How does a protein grip a surface that is both greasy and charged? The site in question is largely helical, with glutamates and a lysine surrounding a patch of small and hydrophobic residues, and polar groups are costly to bury without a partner. The target is a ParB-related ThiF-related cassette protein E domain-containing protein from Bacteroidales, and the binder is a nanobody, numbered sequentially along its chain. Every structure and outcome here is a computational prediction, not a measurement.

Target sequence: MNLFTTLSDVLGNGCTATITIAQKDGIMTVGVLPGNDLVKDAAKNSIVPLNISGTPEELDEGFVAAIAEPIKKTTGLLVDMAAYERAAEEAKAKSKMEEERKAAEKTRKEQYNGYVALAEANLKEQKYRDALKCVESARKVATDAEWPVLDTLERKINETSGSGALFGPADDKSDGKNVTLTQAKGKKKAAPVNEDAEDNEDNDGEE

Starting nanobody: EVQLVESGGGLVQAGGSLRLSCVASGINFGIKVMAWYRQPPGNERDWVATIAGRITSYADSVKGRFTVSRDNAKNTLYLQMNSLEPEDTATYYCWDRDREIWGQGTLVTVSS

Structure prediction before any mutation:
Amino acid sequence: MNLFTTLSDVLGNGCTATITIAQKDGIMTVGVLPGNDLVKDAAKNSIVPLNISGTPEELDEGFVAAIAEPIKKTTGLLVDMAAYERAAEEAKAKSKMEEERKAAEKTRKEQYNGYVALAEANLKEQKYRDALKCVESARKVATDAEWPVLDTLERKINETSGSGALFGPADDKSDGKNVTLTQAKGKKKAAPVNEDAEDNEDNDGEE
Amino acid sequence: EVQLVESGGGLVQAGGSLRLSCVASGINFGIKVMAWYRQPPGNERDWVATIAGRITSYADSVKGRFTVSRDNAKNTLYLQMNSLEPEDTATYYCWDRDREIWGQGTLVTVSS
Repeated sequence: MNLFTTLSDVLGNGCTATITIAQKDGIMTVGVLPGNDLVKDAAKNSIVPLNISGTPEELDEGFVAAIAEPIKKTTGLLVDMAAYERAAEEAKAKSKMEEERKAAEKTRKEQYNGYVALAEANLKEQKYRDALKCVESARKVATDAEWPVLDTLERKINETSGSGALFGPADDKSDGKNVTLTQAKGKKKAAPVNEDAEDNEDNDGEE
Repeated sequence: EVQLVESGGGLVQAGGSLRLSCVASGINFGIKVMAWYRQPPGNERDWVATIAGRITSYADSVKGRFTVSRDNAKNTLYLQMNSLEPEDTATYYCWDRDREIWGQGTLVTVSS
């Protein structure tokens, strides 16, 4: 009986076999536990050792033949479990990438909308250079489809500011203060102030 | 030349019992490892039980219901099948590992 040749034939690549031997009163009990390092511990708990008992002479004669088919079946199961767990991990990783991509797009869109809103607010307050800076900042996060909207807004600011008109720089109330998005996520928990009394929607998710 | 001949198959109701026999003709000494396999209709041949000397092993699907034994004086391998289920329906083959020979098979049909 060729123990190691038989084990080599029935163990797949990446599988292990743990053999335990106990002897009491002339009877040996031999346990064989197949394993695979790629199978998670919870799934491994369903695999029980194959236990075979006999005298040393009986085991010399019959042990190797008796383990061949049971171990082959268990090893095949372990290979299938490992393949399933690999496929599940790949699916989980793909889902995580999609969630991260959606989060990044949401952040990009919030920044774009924020700068457009700042540009319009500065324009309304006659802060023309500040408004143009906000349009430039919006361009840095804008998609190709959003550029024509920014072109229209920039033209509106230039026409309102009197670019190409007789007005001088003294008509521009820009102070450089309102050209960056504030980091207000942890700060805007309070009720709206009277002047802008409505709850702002800038922290509501848009899909 | 050694031949293996199975017998004892037939039609039985679920919950019933059958005993299969496999008789080895020719020289009877030196047969050390024998097994039972079965082939369900439309499926591959599947291992059932092995006997090697006094050591036995069983497929999980038949443990506790089937018992393999042999009588060396009669050159006969037995499979006692109890608590039969429709899923046990198959052609049953005995196999001699040492000579690498198969019997012709005996059909077992378990009706529900």

At the outset, the binder's CDR2 covers target I52, E58, G62 and A66, while its framework residues Y37, D46 and W47 meet target E69, P70 and K73. Mutations always refer to the binder, and each mutant is compared with the template, the best design so far.

## Mutant 1: I31R/A59D

Q: Neither I31 in CDR1 nor A59 in CDR2 makes steady contact with the target. Does I31R/A59D undermine what the starting template does well?

A: No, it is predicted to build on it. R31 forms a salt bridge with target E61, and D59 forms one with target K73. Pairing these charges probably helps, though the two contributions cannot be separated. Both mutations enter the template.

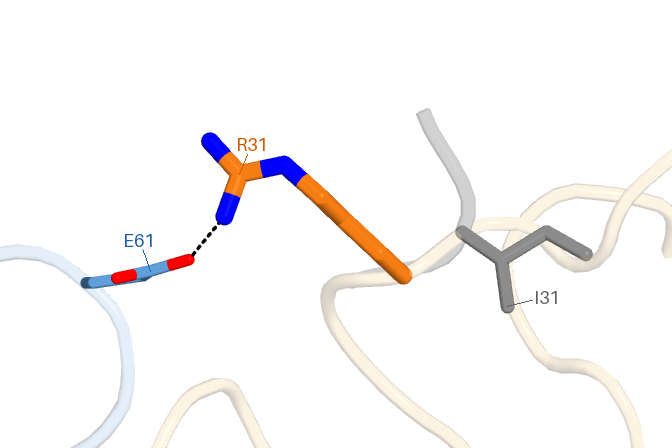
I31R beside target E61, with the old side chain in gray, the new one in orange and target residues in blue. These views use one predicted model apiece and draw its polar contacts as dashes; only those that persist from model to model count as bonds in the text.

## Mutant 2: R54M/S57Y

Q: In CDR2, R54 lies against target E58 and salt-bridges to it, while S57 touches target A66 and hydrogen-bonds to its backbone. Does R54M/S57Y reduce affinity?

A: Yes, predicted affinity falls sharply, and no reliable binding pose emerges. Methionine cannot pair with a charge, and tyrosine may be too large for a spot so near the target's backbone. The template stands.

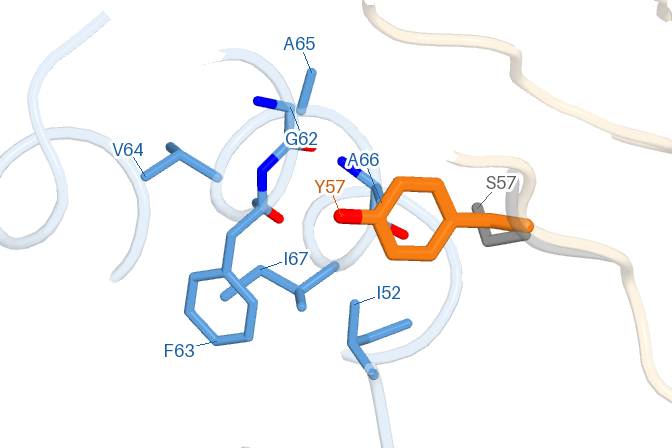
S57Y laid onto the template's pose, near target I52, G62, A65 and A66.

## Mutant 3: R54K/I55L

Q: Next to R54, which pairs with target E58, the binder's I55 rests on target I52, E58 and G62. How does R54K/I55L fare?

A: About equally, by prediction. K54 keeps the salt bridge, and L55 adds target L59 and F63 to its contacts. Both swaps conserve the chemistry, and the wider contact brings no evident gain, so neither is adopted.

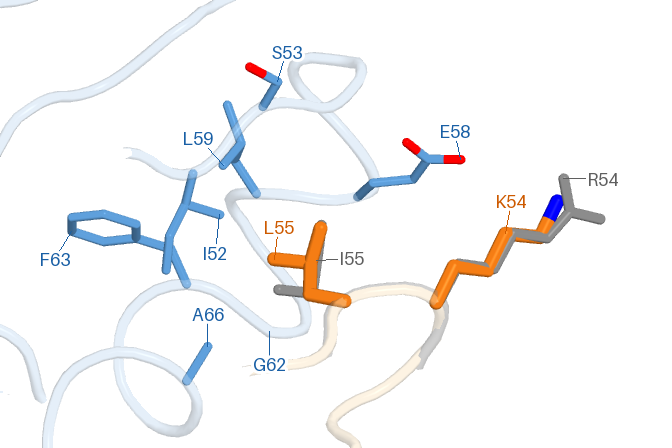
I55L and R54K with target I52, E58, L59, G62 and F63.

## Mutant 4: F29I/S57T

Q: F29 in CDR1 has no steady target contact, and S57 hydrogen-bonds to the backbone of target A66. What does F29I/S57T mean for predicted binding?

A: Improvement. T57 keeps the hydrogen bond and also reaches target I52, while binder I55 gains contact with target A66. Threonine's extra methyl plausibly fills a gap without sacrificing the hydroxyl. I29 stays off the target, but an indirect effect is possible. Both mutations are carried forward.

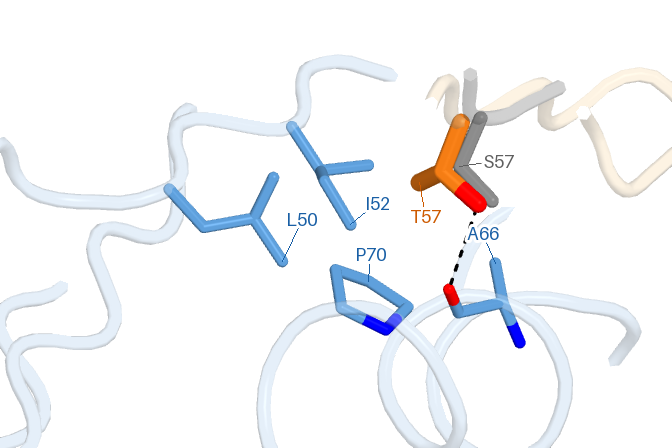
S57T among target L50, I52, A66 and P70.

## Mutant 5: R54K/R97M

Q: R54 pairs with target E58, and R97 in CDR3 only grazes target A65. With R54K/R97M, would the complex be more or less stable?

A: About equally stable in the model. K54 still touches target E58 but lacks the salt bridge this time. M97 meets target M1, and binder T57 gains target P70. A polar loss and nonpolar gains may cancel, and the template is unchanged.

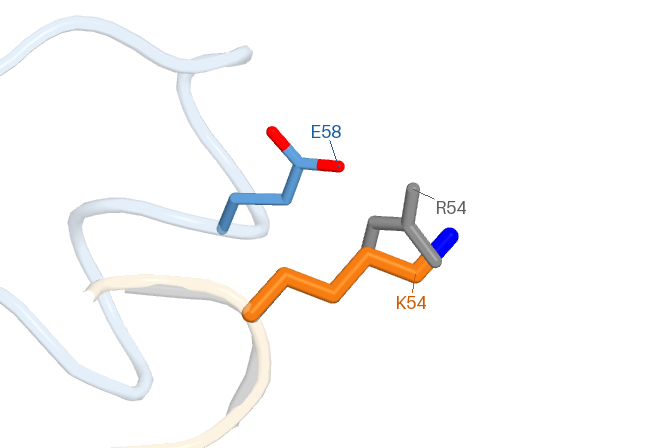
R54K beside target E58.

## Mutant 6: T50L/R97I

Q: T50 in CDR2 brushes target A65 and A66, and R97 brushes target A65. Is T50L/R97I a better, worse or equivalent binder?

A: A far worse one, by prediction, with no dependable pose. Light contact need not mean spare room: leucine may crowd the helix, or the branched isoleucine may disturb CDR3. Neither is kept.

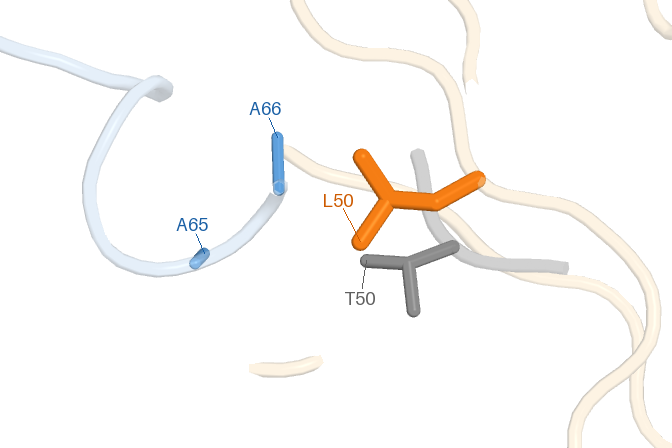
T50L facing target A65 and A66.

## Mutant 7: I55H/D59Y

Q: I55 now covers target I52, E58, G62 and A66, and D59 salt-bridges to target K73. Does I55H/D59Y undermine the template's hold?

A: Yes, severely in the prediction, which cannot place the binder with confidence. Histidine brings a polar ring to a mostly nonpolar patch, and tyrosine replaces a paired charge with bulk. Either could be responsible, and both are discarded.

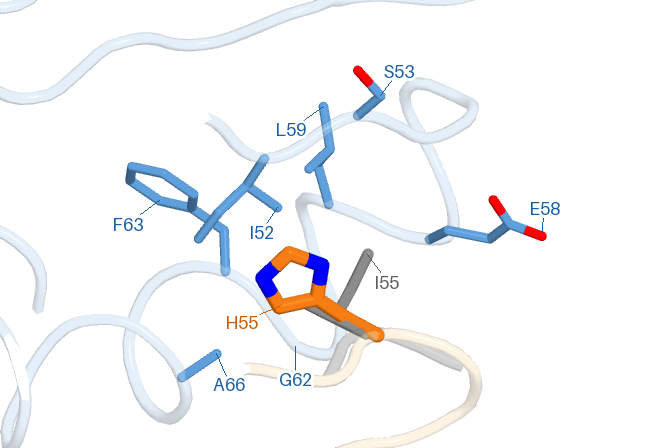
I55H laid onto the template's pose, near target I52, L59, G62 and F63.

## Mutant 8: A52H/G53N/I55V

Q: In CDR2, A52 sits against target G62, G53 skims target E61, and I55 covers the patch around target I52. Does A52H/G53N/I55V reduce affinity?

A: Yes, expected affinity drops steeply, and the pose is unresolved. A glycine on the target lets a partner come very close, so histidine may not fit opposite it. Asparagine could also strain the loop, and valine has less reach. The template stays.

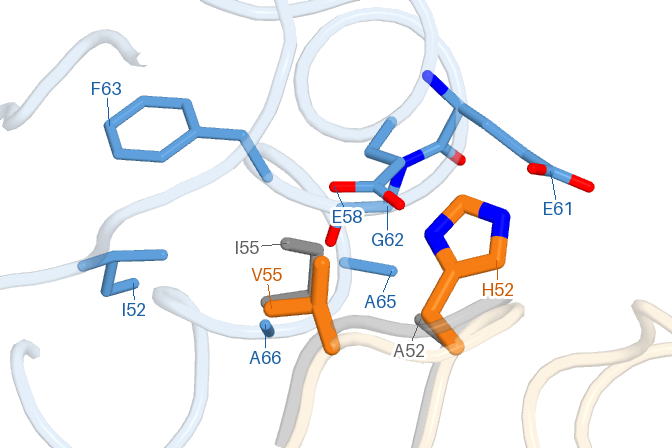
I55V and A52H laid onto the template's pose, near target I52, E61, G62 and A65.

## Mutant 9: V33M/T50F/I55V

Q: V33 in CDR1 rests on target A65, T50 lightly touches target A65 and A66, and I55 lies over target I52 and G62. How does V33M/T50F/I55V compare with the template?

A: It is predicted to fare much worse, again without a trustworthy pose. Two larger side chains may crowd the target's alanines while valine withdraws surface nearby. No single cause is isolated, and all three are dropped.

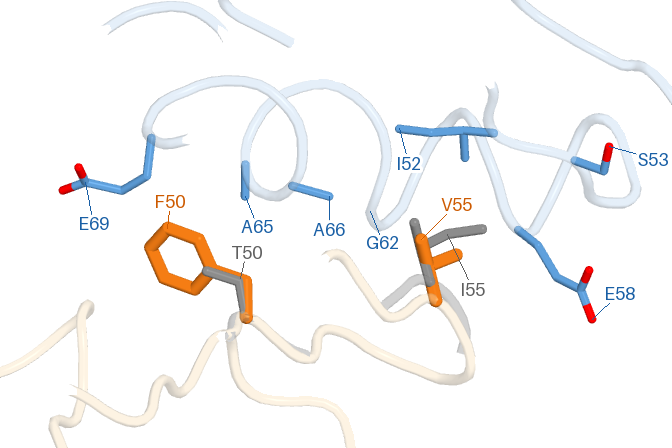
I55V and T50F laid onto the template's pose, near target I52, G62, A65 and A66.

## Mutant 10: G53L/R54S

Q: G53 hardly reaches target E61, and R54 salt-bridges to target E58. What is the predicted consequence of G53L/R54S?

A: Decline, and a large one. L53 lies against target E58 and E61, and S54 offers target E58 a hydrogen bond in place of the salt bridge. Binder I55 trades target E58 for L59, T57 loses target I52, and R31 no longer nestles against target E61. Leucine between two carboxylates may unsettle its neighbours. The template is retained.

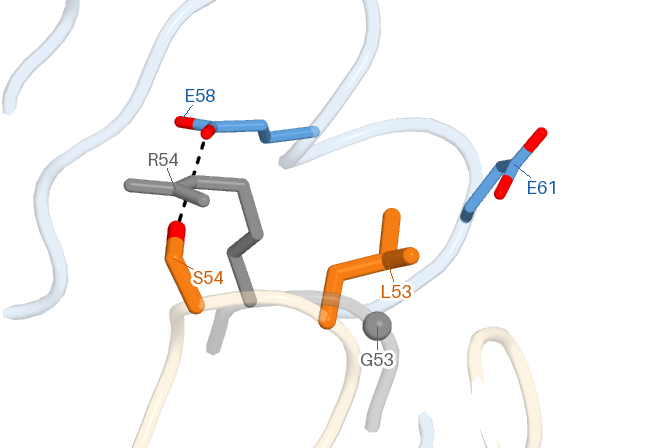
G53L and R54S with target E58 and E61.

## Mutant 11: R31N/A52Y

Q: R31 leans on target E61 and pairs with its charge, while A52 faces target G62. Would R31N/A52Y make the complex more or less stable?

A: Much less stable, as modelled. N31 makes no steady contact, and Y52 spreads over target E58, E61 and G62. Binder I55 trades target A66 for L59, and R97 settles onto target A65. The lost salt bridge and a ring that shifts the fit probably outweigh the added contact. Neither mutation is kept.

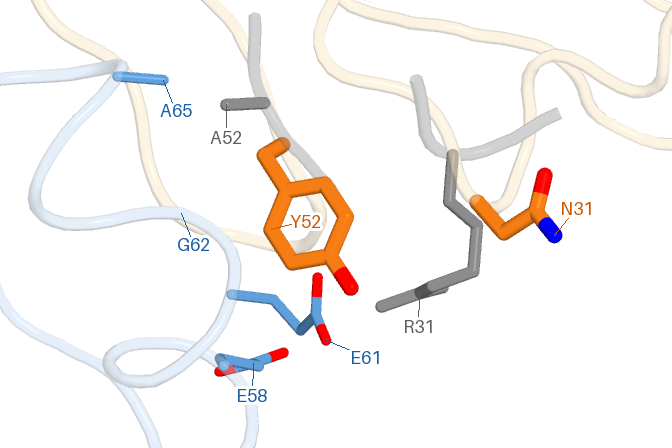
A52Y and R31N with target E58, E61, G62 and A65.

## Mutant 12: R31G/R97E

Q: R31 bridges to target E61, and R97 makes only glancing contact with target A65. Is R31G/R97E better, worse or equivalent?

A: It is a worse binder by prediction. G31 scarcely meets target E61, and E97 has no steady partner. Removing the salt bridge is a likely cost, as is bringing more negative charge toward an acidic surface. The template remains.

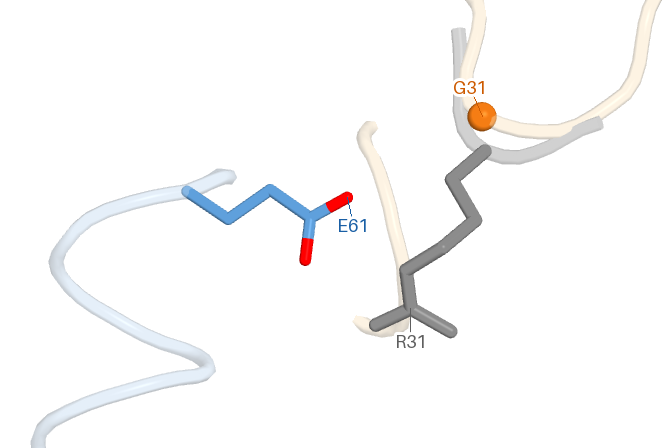
R31G beside target E61.

## Mutant 13: T50S/A52G/R54F

Q: T50 grazes target A65 and A66, A52 touches target G62, and R54 pairs with target E58. Does T50S/A52G/R54F undermine the template?

A: Yes, the predicted loss is large, and the binder finds no convincing position. Phenylalanine cannot balance the glutamate's charge, and trimming the other two residues may loosen the fit. Smaller is not automatically safer. None is adopted.

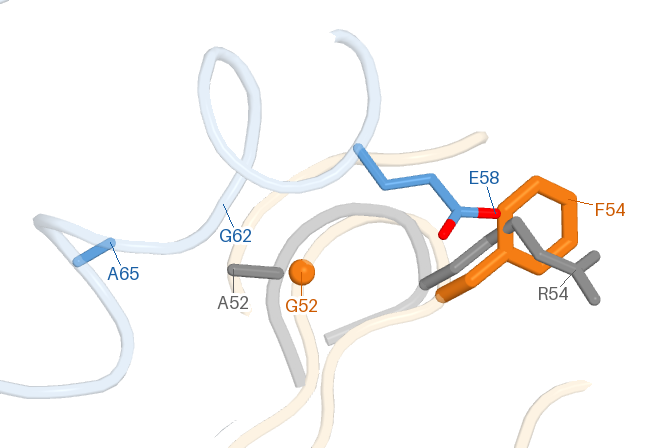
R54F and A52G laid onto the template's pose, near target E58, G62 and A65.

## Mutant 14: V33P/I55L/R97M

Q: V33 rests on target A65, R97 just reaches the same residue, and I55 covers target I52, E58, G62 and A66. Does V33P/I55L/R97M reduce affinity?

A: No, predicted affinity increases. P33 keeps target A65, M97 contacts target M1 and A65, and L55 lies on target I52, L59, G62 and F63. Binder Y37 also gains packing against target E69.

Leucine and methionine suit these nonpolar neighbours, and proline may stiffen its loop. Yet I55L and R97M each gave no gain alongside R54K, so the benefit may come from proline or from the combination. All three enter the template.

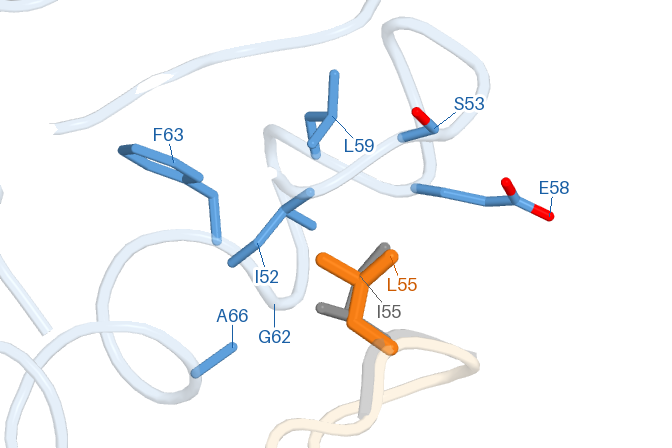
I55L among target I52, L59, G62 and F63.

## Mutant 15: R54K/D98E

Q: R54 pairs with target E58, and D98 in CDR3 brushes target M1. How does R54K/D98E fare?

A: It is expected to do about equally well. K54 preserves the packing and the salt bridge, while E98 has no steady contact. Lysine again seems an adequate stand-in, and the contact lost at binder position 98 was marginal. The template is unchanged.

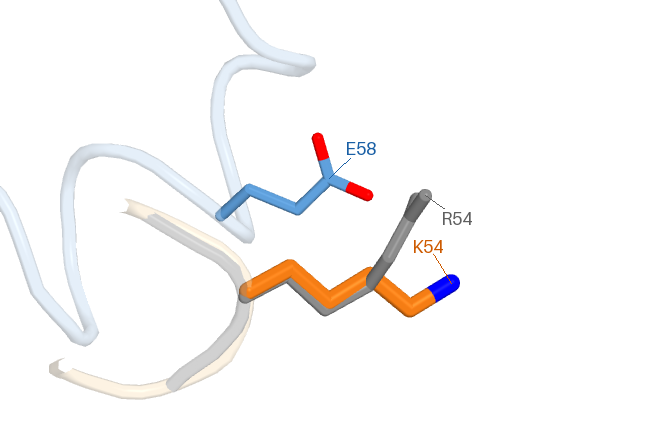
R54K next to target E58.

## Mutant 16: R31P/L55M/D59N

Q: R31 and D59 salt-bridge to target E61 and K73, respectively, and L55 covers target I52, L59, G62 and F63. What does R31P/L55M/D59N do to predicted binding?

A: It causes a decline. P31 touches target E61 without a charge to offer, and N59 only skirts target K73. M55 keeps leucine's contacts and adds target E58, so the two missing salt bridges are the likelier explanation. The mutant is set aside.

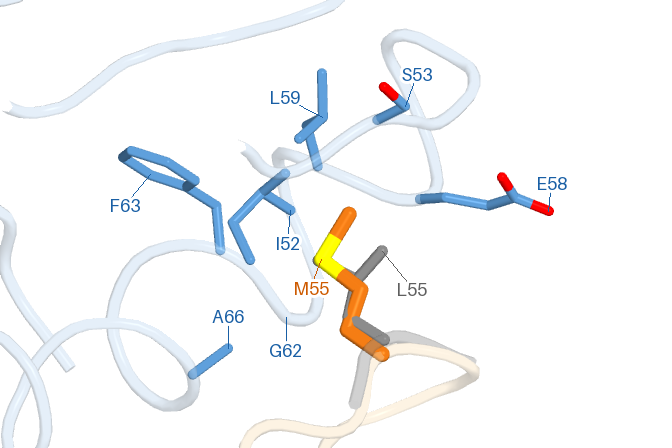
L55M among target I52, E58, L59, G62 and F63.

## What this target wants

The best design is mutant 14, which carries F29I/I31R/V33P/I55L/S57T/A59D/R97M. It is predicted to bind far better than the starting nanobody, with moderate confidence in its modelled interface.

Final nanobody: EVQLVESGGGLVQAGGSLRLSCVASGINIGRKPMAWYRQPPGNERDWVATIAGRLTTYDDSVKGRFTVSRDNAKNTLYLQMNSLEPEDTATYYCWDMDREIWGQGTLVTVSS

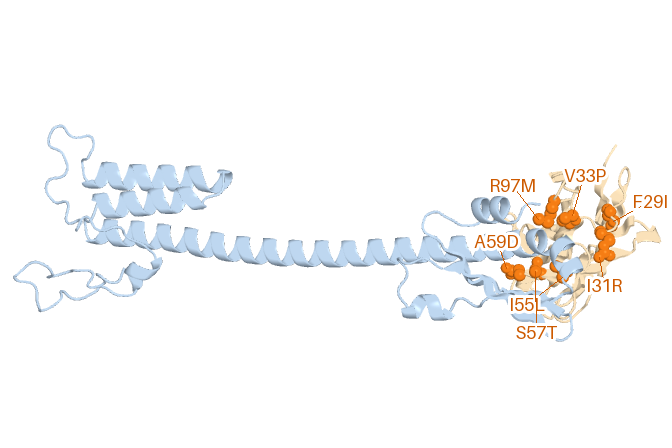
The whole final complex, with the target in pale blue, the binder in pale orange and side chains that differ from the start as orange spheres.

The predictions favor complementary charges around a close nonpolar fit. The binder's R31 pairs with target E61, R54 with target E58, and D59 with target K73, with lysine an acceptable substitute at binder position 54.

Between these charges, they favor an aliphatic residue such as leucine at binder position 55, over target I52, L59, G62 and F63. The binder's A52 and P33 provide compact surfaces opposite target G62 and A65, and its T57 combines packing with a hydrogen bond to the backbone of target A66. Binder M97 covers target M1 and A65, while framework Y37 and W47 hold the stretch at target E69 and P70.

The predictions disfavor removing the paired charges, placing bulky residues at binder positions 50, 52, 53 or 57, and putting a polar ring or a shorter side chain at 55. Every mutant carries several mutations, so these preferences are inferred from combinations and do not establish any one residue's effect.